Mutating a nanobody against CutA

The target was the divalent-cation tolerance protein CutA from Gemmatimonadetes.

Target sequence: MGSREPFRGGARGPAPAPGVCVVFVTGPDRDVLLALGRTLVEERLAACASVLGGVRSVFRWGAAVEEAEEALAILKTTRARLEELTVRIRALHSYDEPEVVAVPAAGGSASYLAWVAGAVADG

Starting nanobody, numbered sequentially along the chain: QVQLQESGGGLVQPGGSLRLSCAASGTTLSRRWLGWYRQAPGKERELVASIFADGTTYYAESVEGRFTISRDNVKNTLYLQMNSLKPEDTAMYYCRDFYSGSWGQGTQVTVSS

Predicted complex (target, then binder):
Amino acid sequence: MGSREPFRGGARGPAPAPGVCVVFVTGPDRDVLLALGRTLVEERLAACASVLGGVRSVFRWGAAVEEAEEALAILKTTRARLEELTVRIRALHSYDEPEVVAVPAAGGSASYLAWVAGAVADG
Amino acid sequence: QVQLQESGGGLVQPGGSLRLSCAASGTTLSRRWLGWYRQAPGKERELVASIFADGTTYYAESVEGRFTISRDNVKNTLYLQMNSLKPEDTAMYYCRDFYSGSWGQGTQVTVSS
């Protein structure tokens, strides 16, 4: 290698599988979030949805600290689909501001991350 | 205060049909995320059908193709049309408004020869 190769930076290390994102959605119960998750997977906005019941949420709403029994959905998608996913969740949900938070995946199994990207690529 | 009242349950033979209604007062059902649940004796309550705020529908696999959820915004009523009923559909059926968390009191559906 005679010279520095700045043009090859895009091939270095595992390319994060096109910005895979993990998305957290809370809701009132497990069955509701399963229905939501199934709809999003069928529409190819998420690769998968995993739903956990038995969640106790504590939060401030207005002047009060409130508690609720809830469920949590964990979705996987890509950064490219995230805006559309968020818009779709808002359209399906009756709340003006649904609880939707996304974080980028720092890395992971390359084959799994590629599968996630492929599952939502047809949008 | 949101109040939901189910009706339309009854005894029906296998293969028969029923239409359940859920009338609402104290709220409007338009653009609400709503659902029908059922609970058979000794089992947990399960979601069988849902209509999302934008009108998109969801059905549990066990009822897909046989049940139809709909809402009438003029009558402020949610419906569940149940066709091709099977004995395993026997349960107490409840409607729910997911925004308020409110439940109805339930209506019994019994499918028996």
């Amino acid at each position: 290698m005679g010279s520095r190769e700045p043009f090859r930076g895009g091939a270095r290390g595992p390319a994060p599988a096109p910005g895979v994102c993990v998305v957290f959605v809370t809701g009132p119960d497990r069955d509701v979030l399963l229905a939501l998750g199934r709809t999003l997977v069928e529409e190819r906005l998420a690769a998968c949805a995993s739903v956990l019941g038995g969640v106790r949420s504590v939060f401030r709403w207005g002047a009060a600290v409130e508690e609720a029994e809830e469920a949590l959905a964990i979705l996987k998608t890509t950064r490219a689909r995230l805006e559309e996913l968020t818009v779709r969740i808002r359209a399906l949900h009756s709340y003006d501001e649904p609880e939707v938070v996304a974080v980028p995946a720092a890395g992971g199994s390359a084959s799994y991350l590629a599968w996630v990207a492929g599952a939502v690529a047809d949008g | 205060q949101v109040q939901l009242q189910e009706s339309g349950g009854g005894l029906v033979q296998p293969g028969g049909s029923l239409r359940l209604s859920c009338a609402a007062s104290g709220t409007t059902l338009s653009r609400r995320w709503l659902g029908w649940y059922r609970q058979a004796p000794g089992k947990e309550r399960e979601l069988v059908a849902s209509i999302f705020a934008d009108g998109t529908t969801y059905y549990a696999e066990s009822v897909e193709g046989r049940f139809t959820i709909s809402r009438d915004n003029v009558k402020n009523t949610l419906y569940l049309q149940m066709n091709s009923l099977k004995p395993e559909d026997t349960a107490m059926y409840y409607c729910r408004d997911f925004y308020s968390g409110s439940w109805g009191q339930g209506t019994q559906v019994t499918v028996s020869s």

Binding was never measured, and every structure and outcome described here is a computed prediction.

Round 1 tried A53G in the binder's CDR2, and the predicted consequence for complex formation was a loss. A53 had rested against target S94 and shared a backbone hydrogen bond with target L92. With glycine, the binder could not be placed reliably, perhaps because removing the methyl group cost packing and loosened the loop. The starting design remained the incumbent.

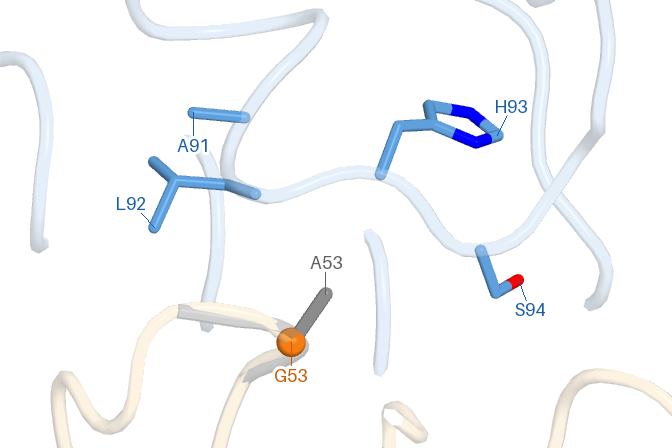
A53G, with the old side chain in gray, the new in orange, and target A91, L92, H93 and S94 in blue. In every panel, a dashed line is a polar contact in that particular model; the description keeps to bonds found in a majority of the models.

In round 2, A53K was predicted to leave the binder better able to bind. Lysine kept the backbone bond to target L92, packed on target A91 and hydrogen-bonded to the backbone of target R90 and H93, while binder W33 picked up target S94. Exposed carbonyls at the end of a helix suit a lysine amine, which probably explains the gain. A53K was carried forward.

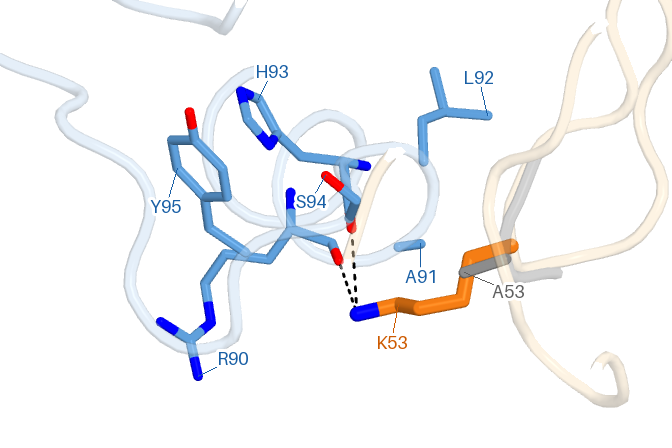
A53K beside the target stretch from R90 to Y95.

Should the binder carry K53F and D54I, as in round 3, its affinity was expected to fall steeply. No dependable complex emerged. Phenylalanine cannot donate lysine's side-chain hydrogen bonds, and isoleucine cannot replace the salt bridge from binder D54 to target R88, so either mutation could have been responsible. Both were dropped.

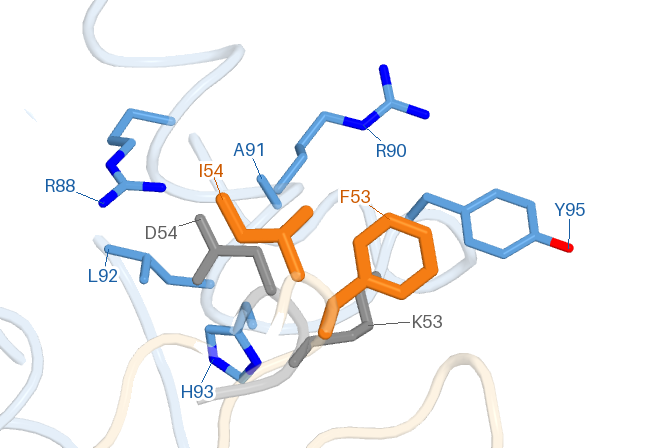
K53F and D54I near target R88, R90, A91 and H93.

In round 4, W33H with T56S was predicted to weaken binding greatly, and neither was kept. Binder W33, in CDR1, had covered target V32, L36, H93 and S94, while binder T56 hydrogen-bonded to target R88. The variant's placement was uncertain. A smaller, more polar ring may suit that partly hydrophobic patch poorly, though losing the threonine methyl could also have mattered.

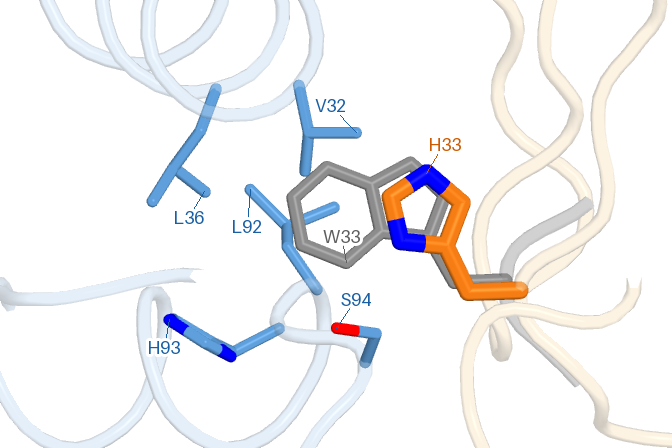
W33H facing target V32, L36, H93 and S94.

The binder bearing Y58M and F98Y, in round 5, was modelled as engaging the target less tightly than the incumbent. Methionine still lay against target A35 and R38, and tyrosine against target P28 and V32, but binder position 98 lost its backbone hydrogen bond to target S94. Backbone bonds from binder L47 to target D31 and from binder K53 to target L92 also went, as did the salt bridge between binder E44 and target R30. Such scattered losses suggested that the whole binder had shifted. The pair was discarded.

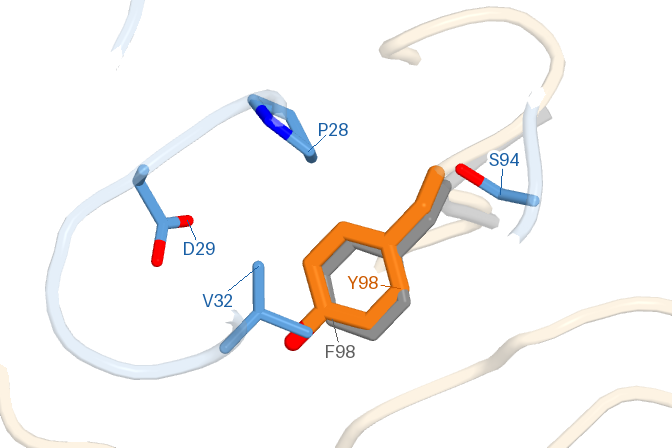
F98Y alongside target P28, D29, V32 and S94.

Round 6's variant, F52H with Y58F, was expected to lose much of its affinity and was set aside. Binder F52 had sat on target A35, L36 and L92, and binder Y58 on target A35 and R38. No trustworthy arrangement was found afterwards. Polar histidine on that hydrophobic surface was a plausible cause, although the missing tyrosine hydroxyl could not be ruled out.

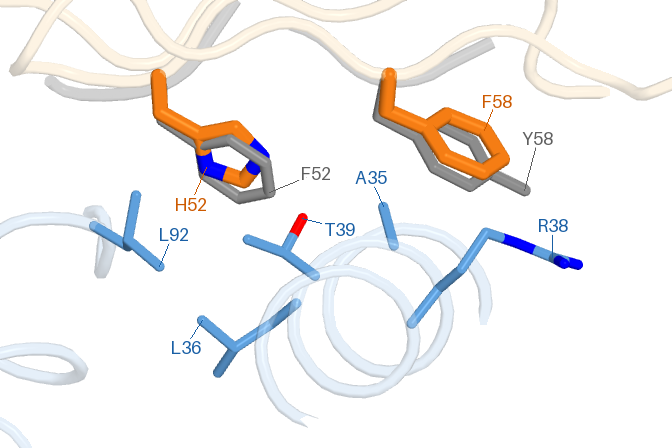
F52H and Y58F with target A35, L36, R38 and L92.

Round 7 combined S50T and G101M, and the computed consequence for binding was a gain. Neither original residue had touched the target consistently. Threonine now grazed target V32 and A35, while methionine reached from CDR3 to target P28, which binder W33 also contacted. The added nonpolar contact may have outweighed losing the bridge from binder E44 to target R30 and the packing of binder Y99 on target S94. Both mutations joined the incumbent.

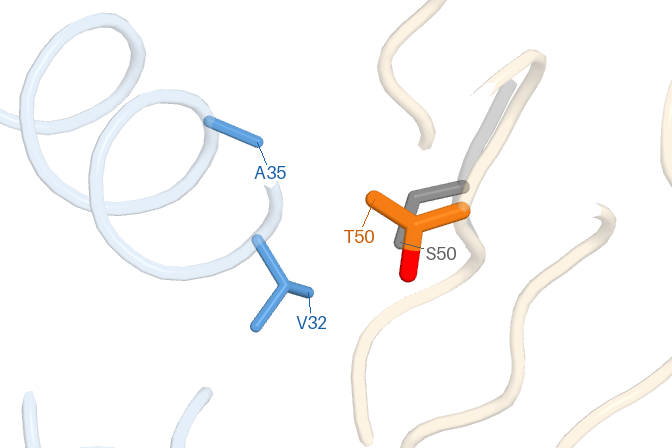
S50T next to target V32 and A35.

In round 8, F52M with Y99K was predicted to leave the binder far less able to bind. Methionine held target A35 and L92 but no longer reached L36. Lysine replaced tyrosine's hydrogen bond and packing at target D96 with a salt bridge. Binder W33 also left target P28, and binder K53 stopped packing on target H93. The new charge pair apparently could not make up for two aromatic rings, and the incumbent stood.

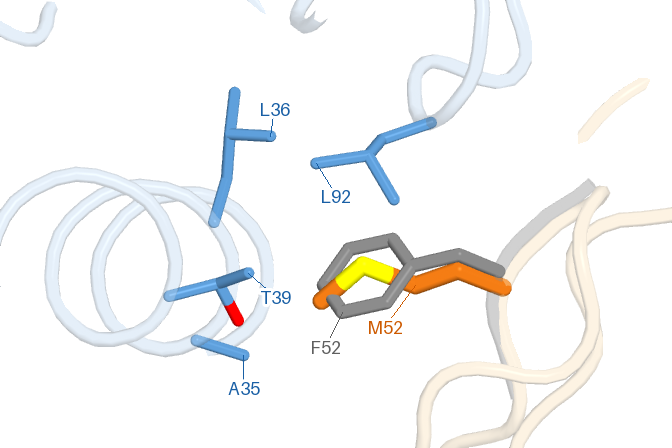
F52M opposite target A35, L36, T39 and L92.

With W33L and Y58S, in round 9, the binder's affinity was expected to fall. Leucine retained target V32 and S94 but gave up P28, L36 and H93, and serine only brushed target A35, R38 and T39. Target D31 gained a hydrogen bond from binder Y37 but lost the one from binder L47, and binder F98 lost its bond to target S94. Shrinking both side chains seemed to remove more than it returned, and neither mutation was retained.

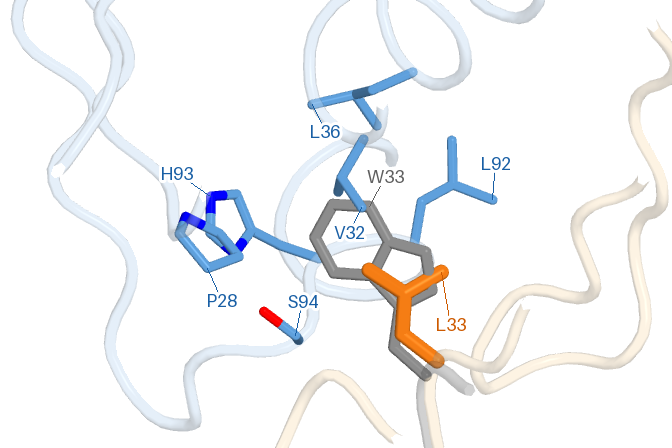
W33L amid target P28, V32, L36, H93 and S94.

In round 10, W33V with Y58D was predicted to strengthen binding. Valine kept only target S94. Aspartate stayed on target A35 and formed a salt bridge with target R38, despite the like charge of nearby target E42. Binder Y37 again took over hydrogen bonding to target D31 from binder L47, and binder T56 settled against target L92. The salt bridge offered a likely explanation for the contrast with round 9, but neither mutation was tested alone. This variant became the incumbent.

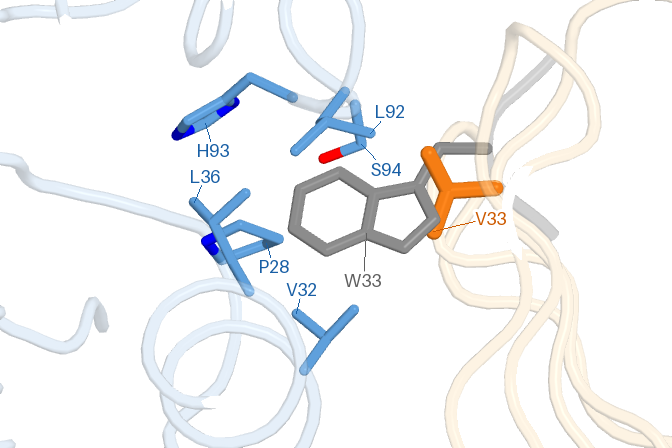
W33V with target P28, V32, L36, H93 and S94.

The round 11 binder, bearing D58F and M101R, was modelled as holding the target less tightly than the incumbent. Phenylalanine lay on target A35 and R38 but could not pair with the arginine's charge. Binder R101 kept target P28 and added hydrogen bonds to target Y95 and the backbone of target E69. These additions may have been too little to offset the lost salt bridge and a lost hydrogen bond from binder Y37 to target D29. Both mutations were dropped.

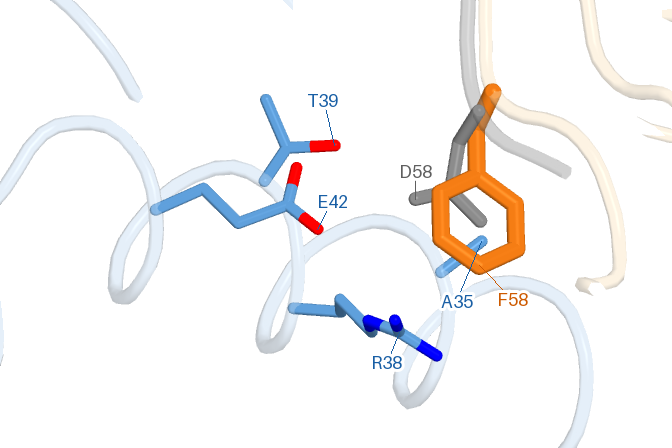
D58F near target A35, R38, T39 and E42.

The S100T variant of round 12 was expected to keep roughly the incumbent's affinity. Neither serine nor threonine made lasting contact with the target, so the extra methyl presumably had nothing to act on. The binder kept S100.

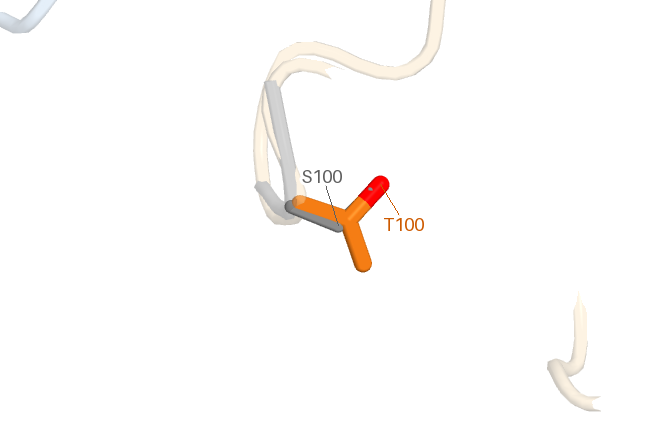
S100T, with no target residue close enough to be drawn.

Round 13 tested K53F alone, and the predicted consequence was a large loss of binding. Phenylalanine packed on target H93 and S94 and made a backbone bond with target L92, but lysine's hydrogen bonds to the backbone of target R90 and H93 disappeared. Binder Y99 found new contacts, while binder V33, Y37 and M101 lost theirs with target S94, D29 and P28, respectively. Together with round 2, this suggested that the site rewarded lysine's amine more than bulk. K53 stayed.

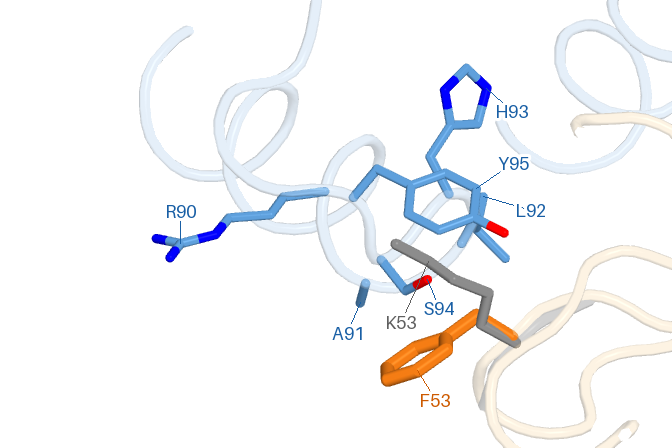
K53F beside target R90, L92, H93 and S94.

In round 14, T56L with F98I was predicted to leave the binder much less able to bind, and the incumbent held. Binder T56 had hydrogen-bonded to target R88 and touched target L92, while binder F98 lay over target D29 and V32. The variant had no well-defined binding geometry, so the costs of losing the hydroxyl and the flat ring could not be separated.

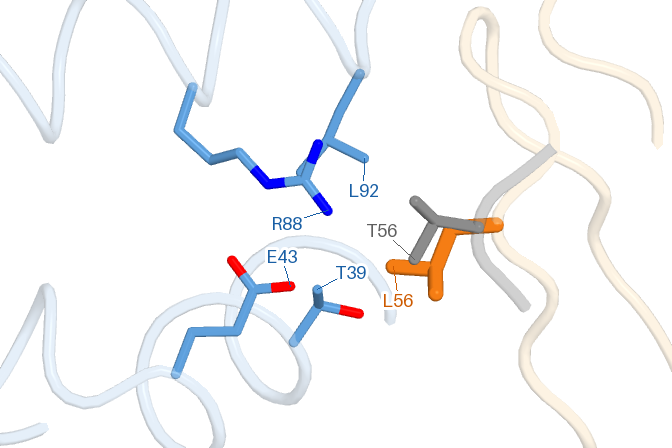
T56L among target T39, E43, R88 and L92.

Should the binder carry V33W and D58F, as in round 15, its affinity was expected to drop. Tryptophan spread back across target P28, V32 and H93 while keeping S94, and phenylalanine traded the salt bridge to target R38 for packing. Binder L47 regained its bond to target D31 as binder Y37 let go of it. Broader aromatic coverage apparently did not repay the lost polar contacts, and the pair was rejected.

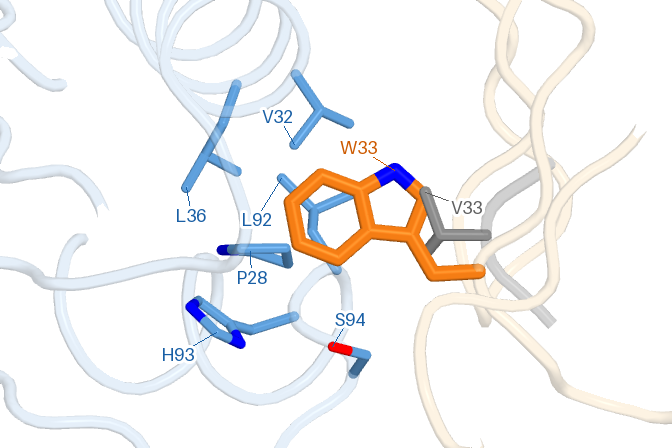
V33W facing target P28, V32, H93 and S94.

In round 16, V33I with T56A was computed to weaken binding sharply. Isoleucine added target V32 and H93 to valine's contact with target S94. Alanine lost the hydrogen bond to target R88 and scarcely reached target L92. Binder Y37 also lost target D29, and binder M101 lost target P28. The missing threonine was a reasonable suspect, though isoleucine might have displaced the binder. Neither mutation was adopted.

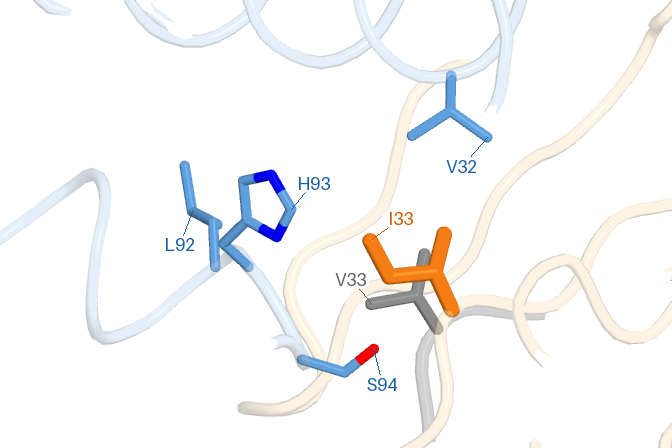
V33I near target V32, L92, H93 and S94.

The binder bearing F52P, in round 17, was predicted to engage the target far less tightly than the incumbent, and it could not be positioned with confidence. Proline probably failed to cover target A35, L36 and L92 as the phenyl ring had, and may also have distorted CDR2. F52 was retained.

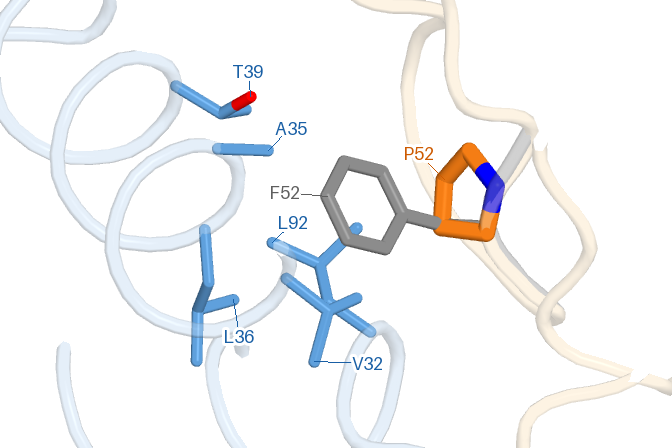
F52P laid onto the earlier design's pose, with target A35, L36 and L92.

The best design was the one from round 10, carrying W33V, S50T, A53K, Y58D and G101M. It was predicted to bind far better than the starting nanobody, with a confidently modelled interface.

Final sequence: QVQLQESGGGLVQPGGSLRLSCAASGTTLSRRVLGWYRQAPGKERELVATIFKDGTTDYAESVEGRFTISRDNVKNTLYLQMNSLKPEDTAMYYCRDFYSMSWGQGTQVTVSS

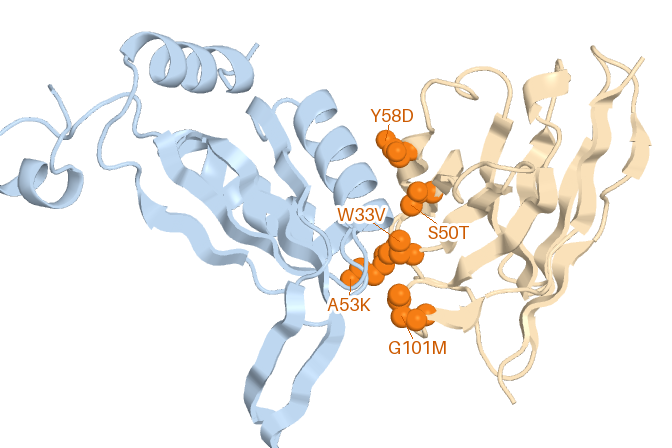
The final complex, with the target in pale blue, the binder in pale orange and side chains that differ from the start as orange spheres.

Overall, the predictions favored an interface carried by the binder's CDR2. The clearest preferences, supported by single mutations, were phenylalanine at 52 against target A35, L36 and L92, and lysine at 53 reaching the backbone of target R90 and H93. Paired mutations pointed less firmly to binder D54 and T56 holding target R88, and to aspartate at binder position 58 opposite target R38. Around this core, binder Y37 and R96 met target D29 with a hydrogen bond and a salt bridge, while binder T50, F98 and M101 supplied nonpolar contact with target A35, V32 and P28, respectively. In the binder, a small valine sufficed at 33 alongside D58, and position 100 tolerated threonine.

The predictions argued against glycine or phenylalanine at binder position 53, and against replacing binder F52. Every variant that replaced binder D54, T56, D58 or F98 also fared worse, though always with a second mutation present. Above all, they disfavored giving up a hydrogen bond or salt bridge in CDR2 for hydrophobic bulk.